Scientist: A tyrosine in a loop is the only aromatic residue of this site, a mostly helical surface of alanines, leucines and acidic side chains on a bacterial tautomerase family protein. The binder is an antibody Fv, numbered sequentially along each chain.

The target is: MPTAAIEIRRKYSREEETALIDAVQAAMIAALKVPHCTTMIRLFVHEPHRFVGPPDKGDQYTLVSIDCFIGRSVETKRALYQAIVQNLGLCGVPADHIKVVMREAPRENWAIRGGIPASDVALEYDVNI

The starting antibody is: VH: QVQLVQSGAEVKKPGSSVKVSCKASGYTFSFYLDSWVRQAPGQGLEYLGIINSLMDITNYNEKFKGRVTITADKSTSTAYMELSSLRSEDTAVYYCARIIYSFKNFLPKEYVWGQGTMVTVSS VL: DVVMTQSPLSLPVTLGQPASISCRSSQSLLNAYGYNLLYWFQQRPGQSPRRLIYEASNRDSGVPDRFSGSGSGTDFTLKISRVEAEDVGVYYCMQLLELPHTFGQGTKLEIK

The two are predicted to dock like this:
């Protein structure tokens, strides 16, 4: 159920893009303790003039936006942010070029399995961690 | 199974350069980094630098800043370490090593060493 | 840089007796997931290092069960329950949490 959008302003090869996606996905699975099949990662490549970062940041500036259910502790969120920064760092993205934004919503604000509110479905994982 | 084979021993004069190669054999669908480490006679292991050949990103030990260059050729599966302005204290065995990461959790899964290359710097 | 400190640096051991090597890091080696990114390597005379223990406590494939690793955070231990002649060499701890990757000074294990 957790989803992420990765927004970048630098062109990468297909293999490089896959590494960035895998880095964020691995962080979400490990920190949120969800099955691999429950995450969705989208990559958006902007022309530099359409993604203006802070003046002191270069073309590797990267925004990661996460949507998930309400219920994770501050400790879990801290672990997630650190995991994203660590994994993207292995891909060469500087830690000070990464911004992570989390958006939380109640389970009834999500529709899954053909339009069923997620509050009506038994989950395979624990949200309140 | 990945194996790393390094180029042969070299004898160099002070002030010259050395370029050591490290050829990988075996295939994996995995994220990896190639690290270079040296060991002077009777001494411990010393990190020189690392390359992410996919992203073309390097990180060097600051002690060697300006003297070490690490490159990779993906078409031949070969990494290179070049050390310039050689001194007698650069006499050491130079190792390449590959850190193979699991794509599922991005943790180091394997750490594979090459056989080592002796570089002797003498006048 | 993360400083790795081993003790003892020289370890003479009687054949068949236990051996213990300590490794301390200048900062916690727990990553964001709670794994200790601490690794033990063995270097036999004239050979490349080989990995013995990964993530502080897991034996690598083919490593005899007389080798064990323990510890968390900043303090780690490698133990050999019964030292054999083939265990002669230098043992290194290494951290893979942060670049540069750093090693302990090494512990030379000898049969006395």
């Amino acid at each position: 159920m957790p989803t992420a959008a990765i927004e970048i302003r630098r062109k990468y090869s297909r293999e490089e893009e896959t590494a960035l996606i895998d880095a964020v996905q691995a962080a979400m699975i490990a920190a949120l303790k969800v099955p691999h099949c429950t995450t969705m990662i989208r990559l958006f490549v902007h022309e530099p003039h359409r993604f203006v970062g802070p003046p002191d940041k270069g073309d590797q500036y990267t925004l990661v936006s996460i949507d998930c259910f309400i219920g994770r502790s501050v400790e879990t969120k801290r672990a997630l942010y650190q995991a994203i920064v660590q994994n993207l760092g292995l891909c060469g993205v500087p830690a000070d070029h990464i911004k992570v934004v989390m958006r939380e919503a109640p389970r009834e604000n999500w529709a899954i399995r053909g339009g069923i509110p997620a509050s009506d479905v038994a989950l395979e994982y624990d949200v309140n961690i | 199974q990945v194996q790393l084979v390094q180029s042969g021993a070299e004898v160099k004069k002070p002030g010259s350069s050395v370029k050591v190669s490290c050829k990988a054999s075996g295939y994996t669908f995995s994220f990896y980094l190639d690290s270079w480490v040296r060991q002077a006679p009777g001494q411990g292991l010393e990190y020189l630098g690392i390359i992410n050949s996919l992203m073309d990103i390097t990180n060097y030990n600051e002690k060697f800043k300006g003297r070490v260059t690490i490159t990779a050729d993906k078409s031949t599966s070969t990494a290179y370490m070049e050390l310039s302005s050689l001194r007698s204290e650069d006499t050491a065995v130079y190792y390449c090593a590959r850190i193979i990461y699991s794509f599922k959790n991005f943790l180091p899964k394997e750490y594979v060493w090459g056989q080592g290359t002796m570089v002797t710097v003498s006048s | 840089d993360v400083v790795m400190t081993q003790s003892p640096l020289s370890l003479p051991v009687t054949l068949g007796q236990p051996a213990s090597i300590s490794c301390r890091s200048s900062q916690s080696l727990l990553n964001a997931y709670g794994y200790n990114l601490l690794y033990w390597f063995q270097q036999r005379p004239g050979q490349s290092p080989r990995r013995l223990i990964y993530e502080a406590s897991n034996r690598d494939s083919g490593v005899p069960d007389r080798f064990s690793g323990s510890g968390s955070g900043t303090d780690f231990t490698l133990k050999i329950s019964r030292v054999e002649a083939e265990d002669v060499g230098v043992y290194y701890c290494m951290q893979l949490l942060e670049l540069p990757h750093t090693f302990g000074q090494g512990t030379k294990l000898e049969i006395k």

Colleague: None of these antibodies has been made or assayed, so every structure and outcome is a prediction. Each variant is compared with the best design so far, the baseline.

Scientist: What does heavy-chain Y101A with light-chain N31Q do?

Colleague: These sit in CDR-H3 and CDR-L1, with unknown contacts because the starting antibody cannot be placed reliably on the target. The pair is predicted to be harmful. The variant's placement is also uncertain, so contacts offer no explanation.

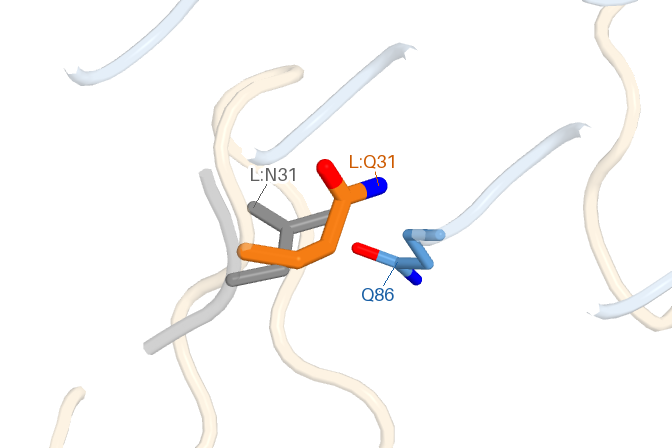
Light-chain N31Q beside target Q86, with the old side chain gray, the new one orange and the target's residues blue. Throughout, dashed lines are the polar contacts of just the one model drawn; the description keeps to bonds found in a majority of the models.

Scientist: And replacing aromatics in those loops, with heavy-chain F106P and light-chain Y33L?

Colleague: Predicted affinity falls, still without a settled pose. Proline restricts the backbone, but losing either aromatic ring could equally be responsible.

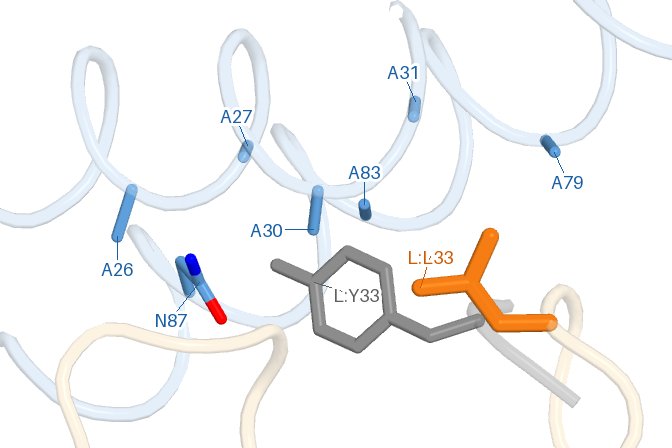
Light-chain Y33L with target A27, A30, A83 and N87.

Scientist: What about heavy-chain M55T/F106Q?

Colleague: This makes CDR-H2 and CDR-H3 more polar, and it underperforms in silico. Lost hydrophobic surface may matter, though there is no dependable structure to show it.

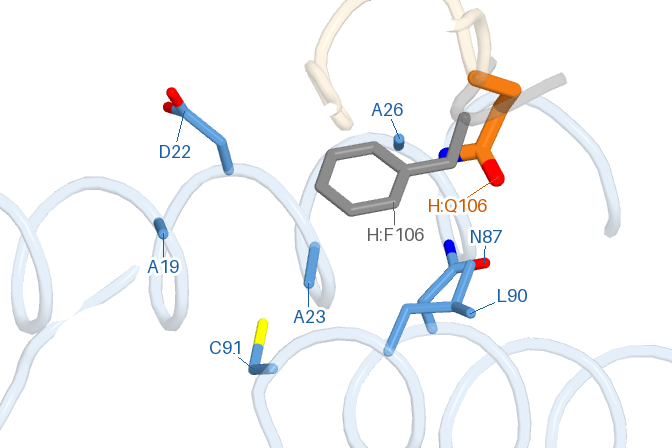
Heavy-chain F106Q with target D22, A23, N87 and L90.

Scientist: How does heavy-chain F31H/N105G fare?

Colleague: A more polar ring in CDR-H1 and a flexible glycine in CDR-H3 are together expected to reduce affinity. The binding geometry remains unresolved, as does the cause.

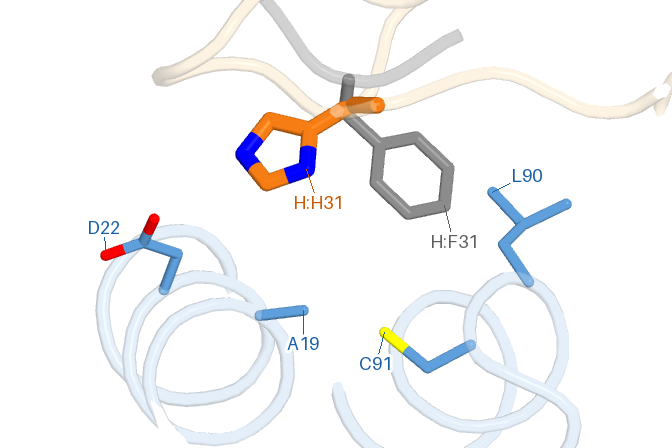
Heavy-chain F31H with target A19, D22, L90 and C91.

Scientist: Suppose the side chains grow, as in heavy-chain L54H/F106W?

Colleague: Predicted affinity decreases. Without a reliable pose, I cannot say whether histidine's polarity or tryptophan's bulk is involved.

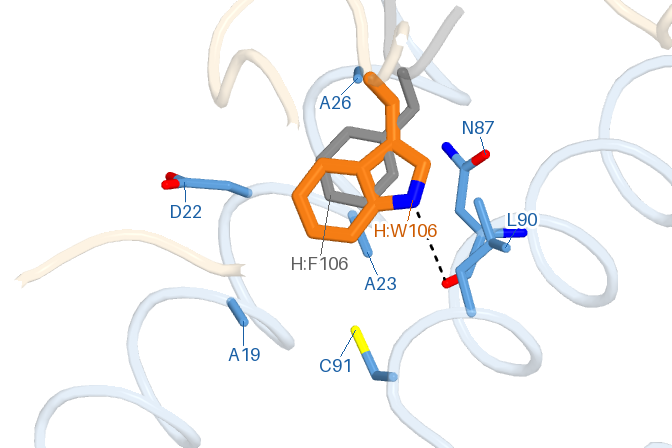
Heavy-chain F106W with target D22, A23, N87 and L90.

Scientist: And heavy-chain K104R/F106Y?

Colleague: It preserves a positive charge and an aromatic ring in CDR-H3, and is predicted to be harmful. No trustworthy contacts explain why. The starting antibody remains the baseline.

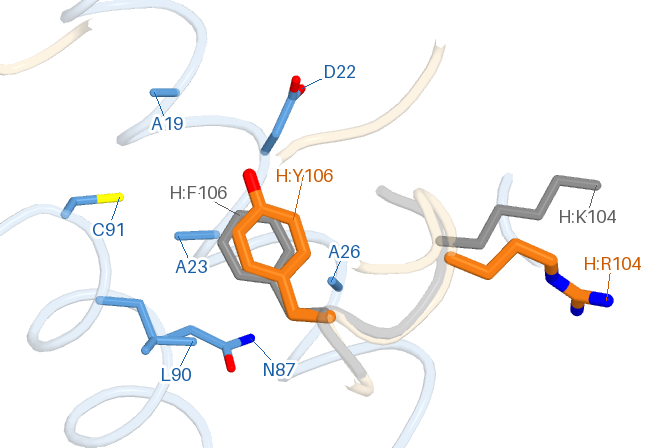
Heavy-chain K104R/F106Y with target D22, A23, A26 and L90.

Scientist: What happens with heavy-chain F103K alone?

Colleague: A CDR-H3 phenylalanine with no known contacts becomes a lysine. Predicted affinity rises sharply, and this becomes the baseline. The antibody now has a defined pose, with the lysine lying against target D22. A flexible, positive side chain probably suits that acidic spot better than a hydrophobic ring, although no salt bridge appears in this variant.

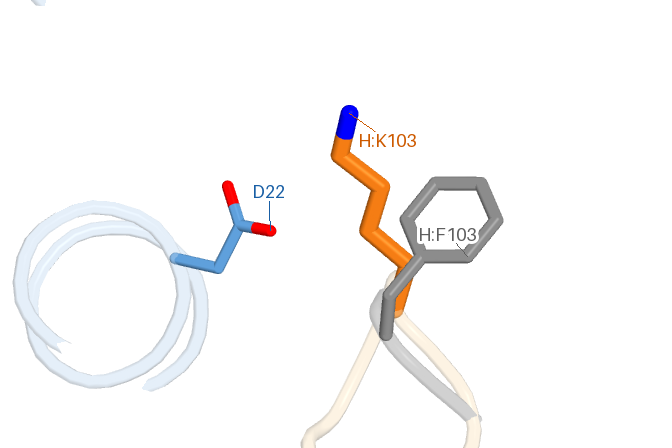
Heavy-chain F103K beside target D22.

Scientist: From there, what does heavy-chain F106S do?

Colleague: The phenylalanine rests against target D22, A23, N87, L90 and C91, spanning two helices. Serine is predicted to be very harmful, and the pose becomes uncertain. This mutation stands alone, so the loss belongs to this position. A small polar group probably cannot cover the surface that the ring does.

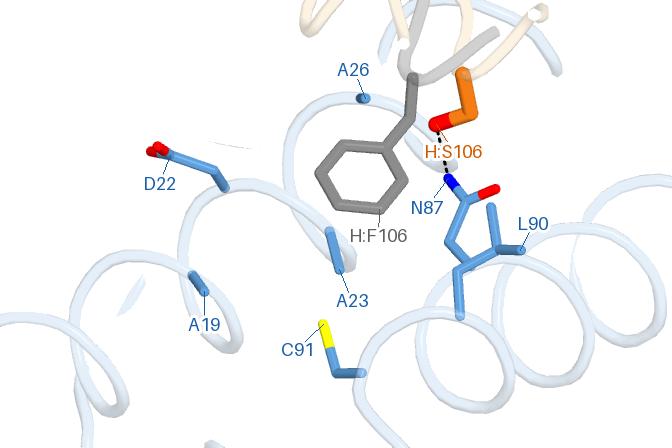
Heavy-chain F106S with target D22, A23, N87, L90 and C91.

Scientist: What about heavy-chain Y101L with light-chain Y33R?

Colleague: The heavy-chain tyrosine touches target L90. The light-chain tyrosine lies over target A27, A30 and A83 and hydrogen-bonds to N87. The variant underperforms badly in silico and has no dependable pose. Arginine may suit the alanine patch poorly, or leucine may fail to replace the ring.

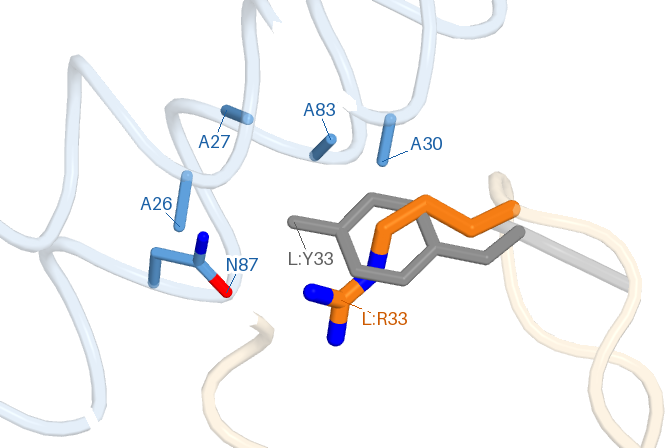
Light-chain Y33R with target A27, A30, A83 and N87.

Scientist: And heavy-chain M55F with light-chain A32P?

Colleague: The methionine contacts target Y12, E16 and C91, and the alanine meets target Q82 and A83. Predicted affinity increases greatly, so both mutations join the baseline. Each keeps the old contacts, with phenylalanine adding target A19 and L20, and proline adding target A79 and Q86. Heavy-chain F106 loses touch with target C91. The new phenylalanine may fill its hydrophobic patch better while proline stiffens CDR-L1, but their contributions cannot be separated.

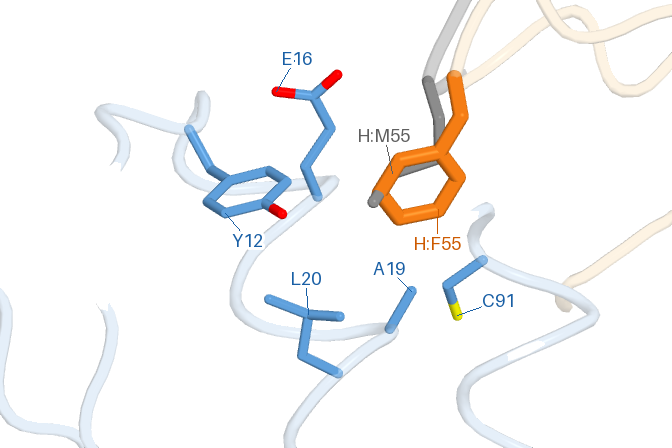
Heavy-chain M55F with target Y12, E16, A19, L20 and C91.

Scientist: What does heavy-chain Y27N/F55M give?

Colleague: The CDR-H1 tyrosine only grazes target E15, and the phenylalanine covers the patch just described. The pair is expected to reduce affinity. Asparagine makes no lasting contact, and methionine keeps only target E16 and C91, though heavy-chain F106 regains C91. This fits a preference for the ring at heavy-chain 55, but losing the tyrosine could also contribute.

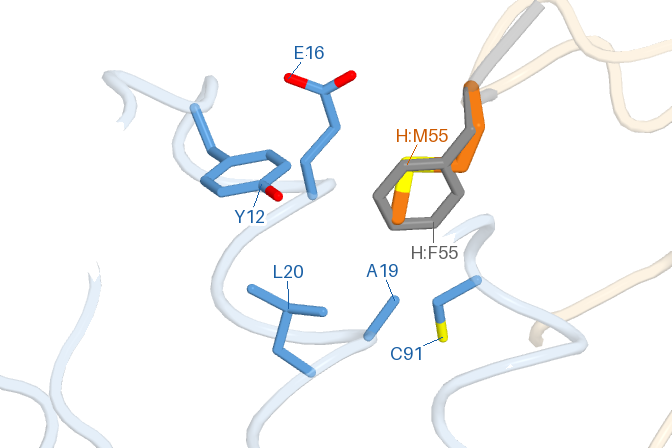
Heavy-chain F55M with target Y12, E16, A19, L20 and C91.

Scientist: How about heavy-chain N105T with light-chain Y33N?

Colleague: The asparagine brushes target A26, and the tyrosine now rests on target A30 and A83. The variant outperforms the baseline in silico and replaces it. Threonine still only skims target A26, while light-chain N33 meets target A30 and A31. Elsewhere, light-chain P32 loses target A79, and heavy-chain K103 gains a salt bridge to target D22. The benefit may therefore be indirect, through the way CDR-H3 sits.

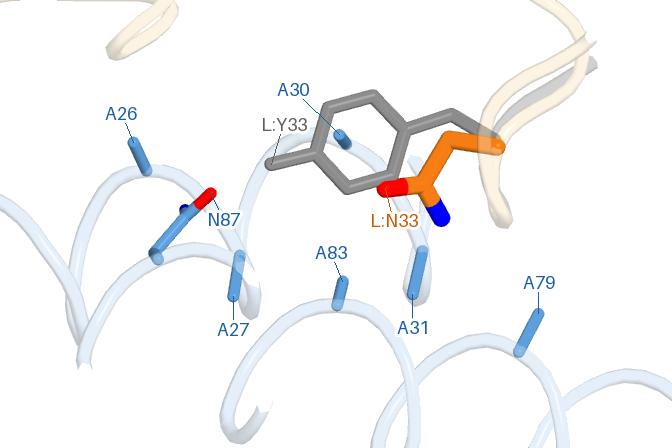
Light-chain Y33N with target A30, A31 and A83.

Scientist: And heavy-chain T105V/F106M?

Colleague: The threonine has that faint contact with target A26, and the phenylalanine covers target D22, A23, N87 and L90. Predicted affinity falls. Valine reaches target A30, and heavy-chain K74 forms a salt bridge with target E15. However, methionine misses target D22, heavy-chain K103 loses both its packing and its salt bridge there, and light-chain P32 leaves target A83. Those losses seem to outweigh the gains.

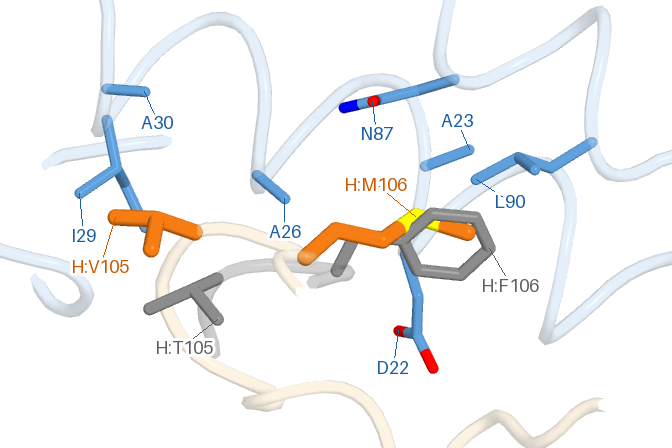
Heavy-chain T105V/F106M with target D22, A23, A30, N87 and L90.

Scientist: What of heavy-chain S53P with light-chain N33Y?

Colleague: The CDR-H2 serine has no persistent contact, and the asparagine touches target A30 and A31. The pair is predicted to be harmless but brings no gain, so the baseline stays. Proline remains off the target, while tyrosine recovers target A27, A30, A83 and the hydrogen bond to N87. Either residue seems acceptable at light-chain 33, which hints, without proof, that heavy-chain N105T matters in the earlier gain.

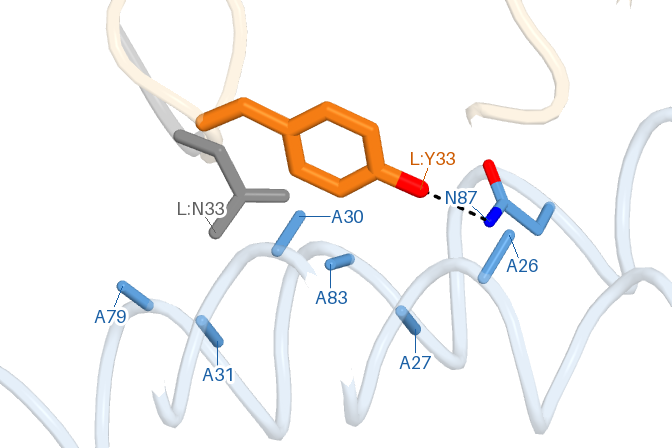
Light-chain N33Y with target A27, A30, A31, A83 and N87.

Scientist: What happens with heavy-chain F55L/F106V?

Colleague: The first ring contacts target Y12, E16, A19 and C91, and the second target D22, A23, N87 and L90. Predicted affinity decreases steeply, leaving no reliable pose. Both replacements are hydrophobic, so size or flat shape probably matters at one or both positions.

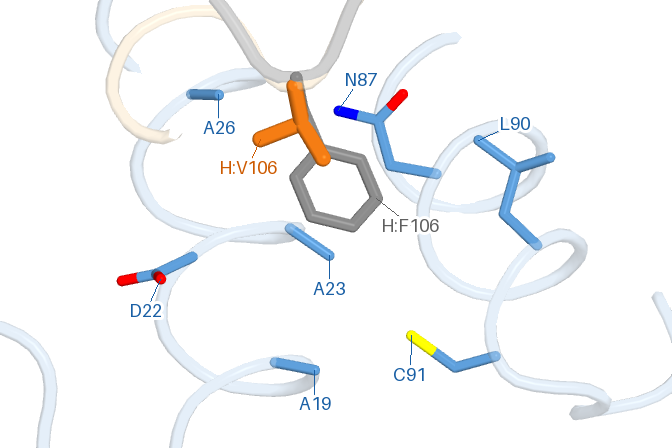
Heavy-chain F106V, laid onto the baseline's pose, with target D22, A23, N87 and L90.

Scientist: And heavy-chain L54D/F106Y?

Colleague: The leucine lies against target E15 and E16, and the phenylalanine spans the same two helices. The pair is expected to reduce affinity greatly, and the antibody can no longer be placed with confidence. Aspartate may be repelled by the glutamates, and tyrosine's hydroxyl may be hard to bury. Either could account for the loss.

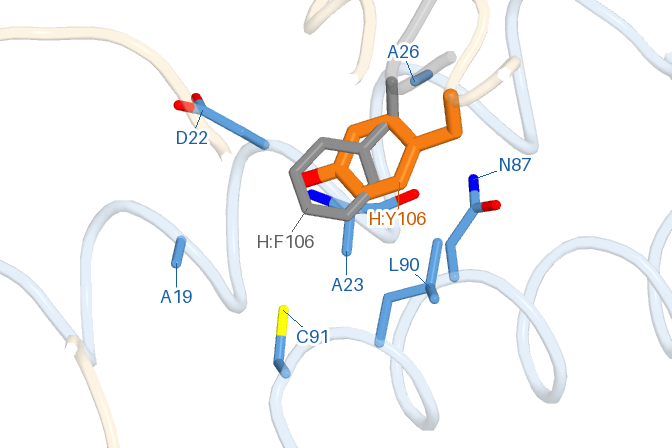
Heavy-chain F106Y with target D22, A23, N87 and L90.

Scientist: Which design comes out best overall?

Colleague: The one carrying heavy-chain M55F/F103K/N105T and light-chain A32P/Y33N. It far outperforms the start in silico, with a confidently modelled interface.

Its sequence is: VH: QVQLVQSGAEVKKPGSSVKVSCKASGYTFSFYLDSWVRQAPGQGLEYLGIINSLFDITNYNEKFKGRVTITADKSTSTAYMELSSLRSEDTAVYYCARIIYSKKTFLPKEYVWGQGTMVTVSS VL: DVVMTQSPLSLPVTLGQPASISCRSSQSLLNPNGYNLLYWFQQRPGQSPRRLIYEASNRDSGVPDRFSGSGSGTDFTLKISRVEAEDVGVYYCMQLLELPHTFGQGTKLEIK

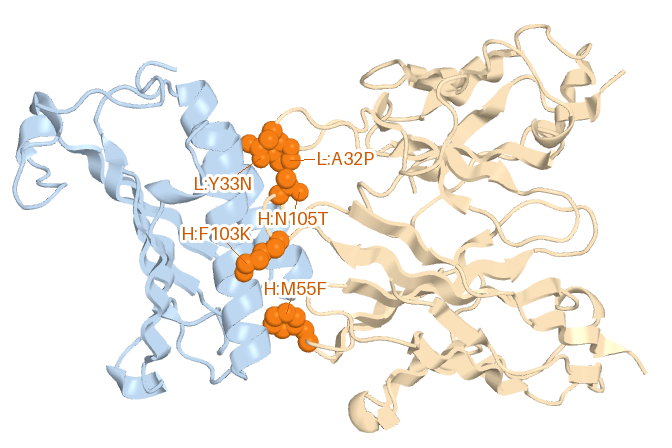
The whole final complex, with the target pale blue, the antibody pale orange and the side chains that differ from the start as orange spheres.

Scientist: So what does this target want from a binder?

Colleague: The predictions most clearly favor lysine over phenylalanine at heavy-chain 103, beside target D22, and phenylalanine at heavy-chain 106, reaching from target A23 to L90. With support only from paired mutations, they also favor heavy-chain F55 on the patch by target Y12, heavy-chain T105, and light-chain P32 against target Q82, A83 and Q86. Light-chain 33 appears to accept neutral asparagine or tyrosine over the target's alanines.

Around these, heavy-chain F31 and Y101 press on target L90, whose backbone hydrogen-bonds to heavy-chain N52. Heavy-chain L54 covers target E15 and E16, and heavy-chain I57 meets target G92.

The predictions argue against serine at heavy-chain 106, and every variant replacing that phenylalanine underperforms. More tentatively, they discourage shrinking heavy-chain F55 or Y101, putting an acid beside the target's glutamates, or placing arginine over its alanine patch.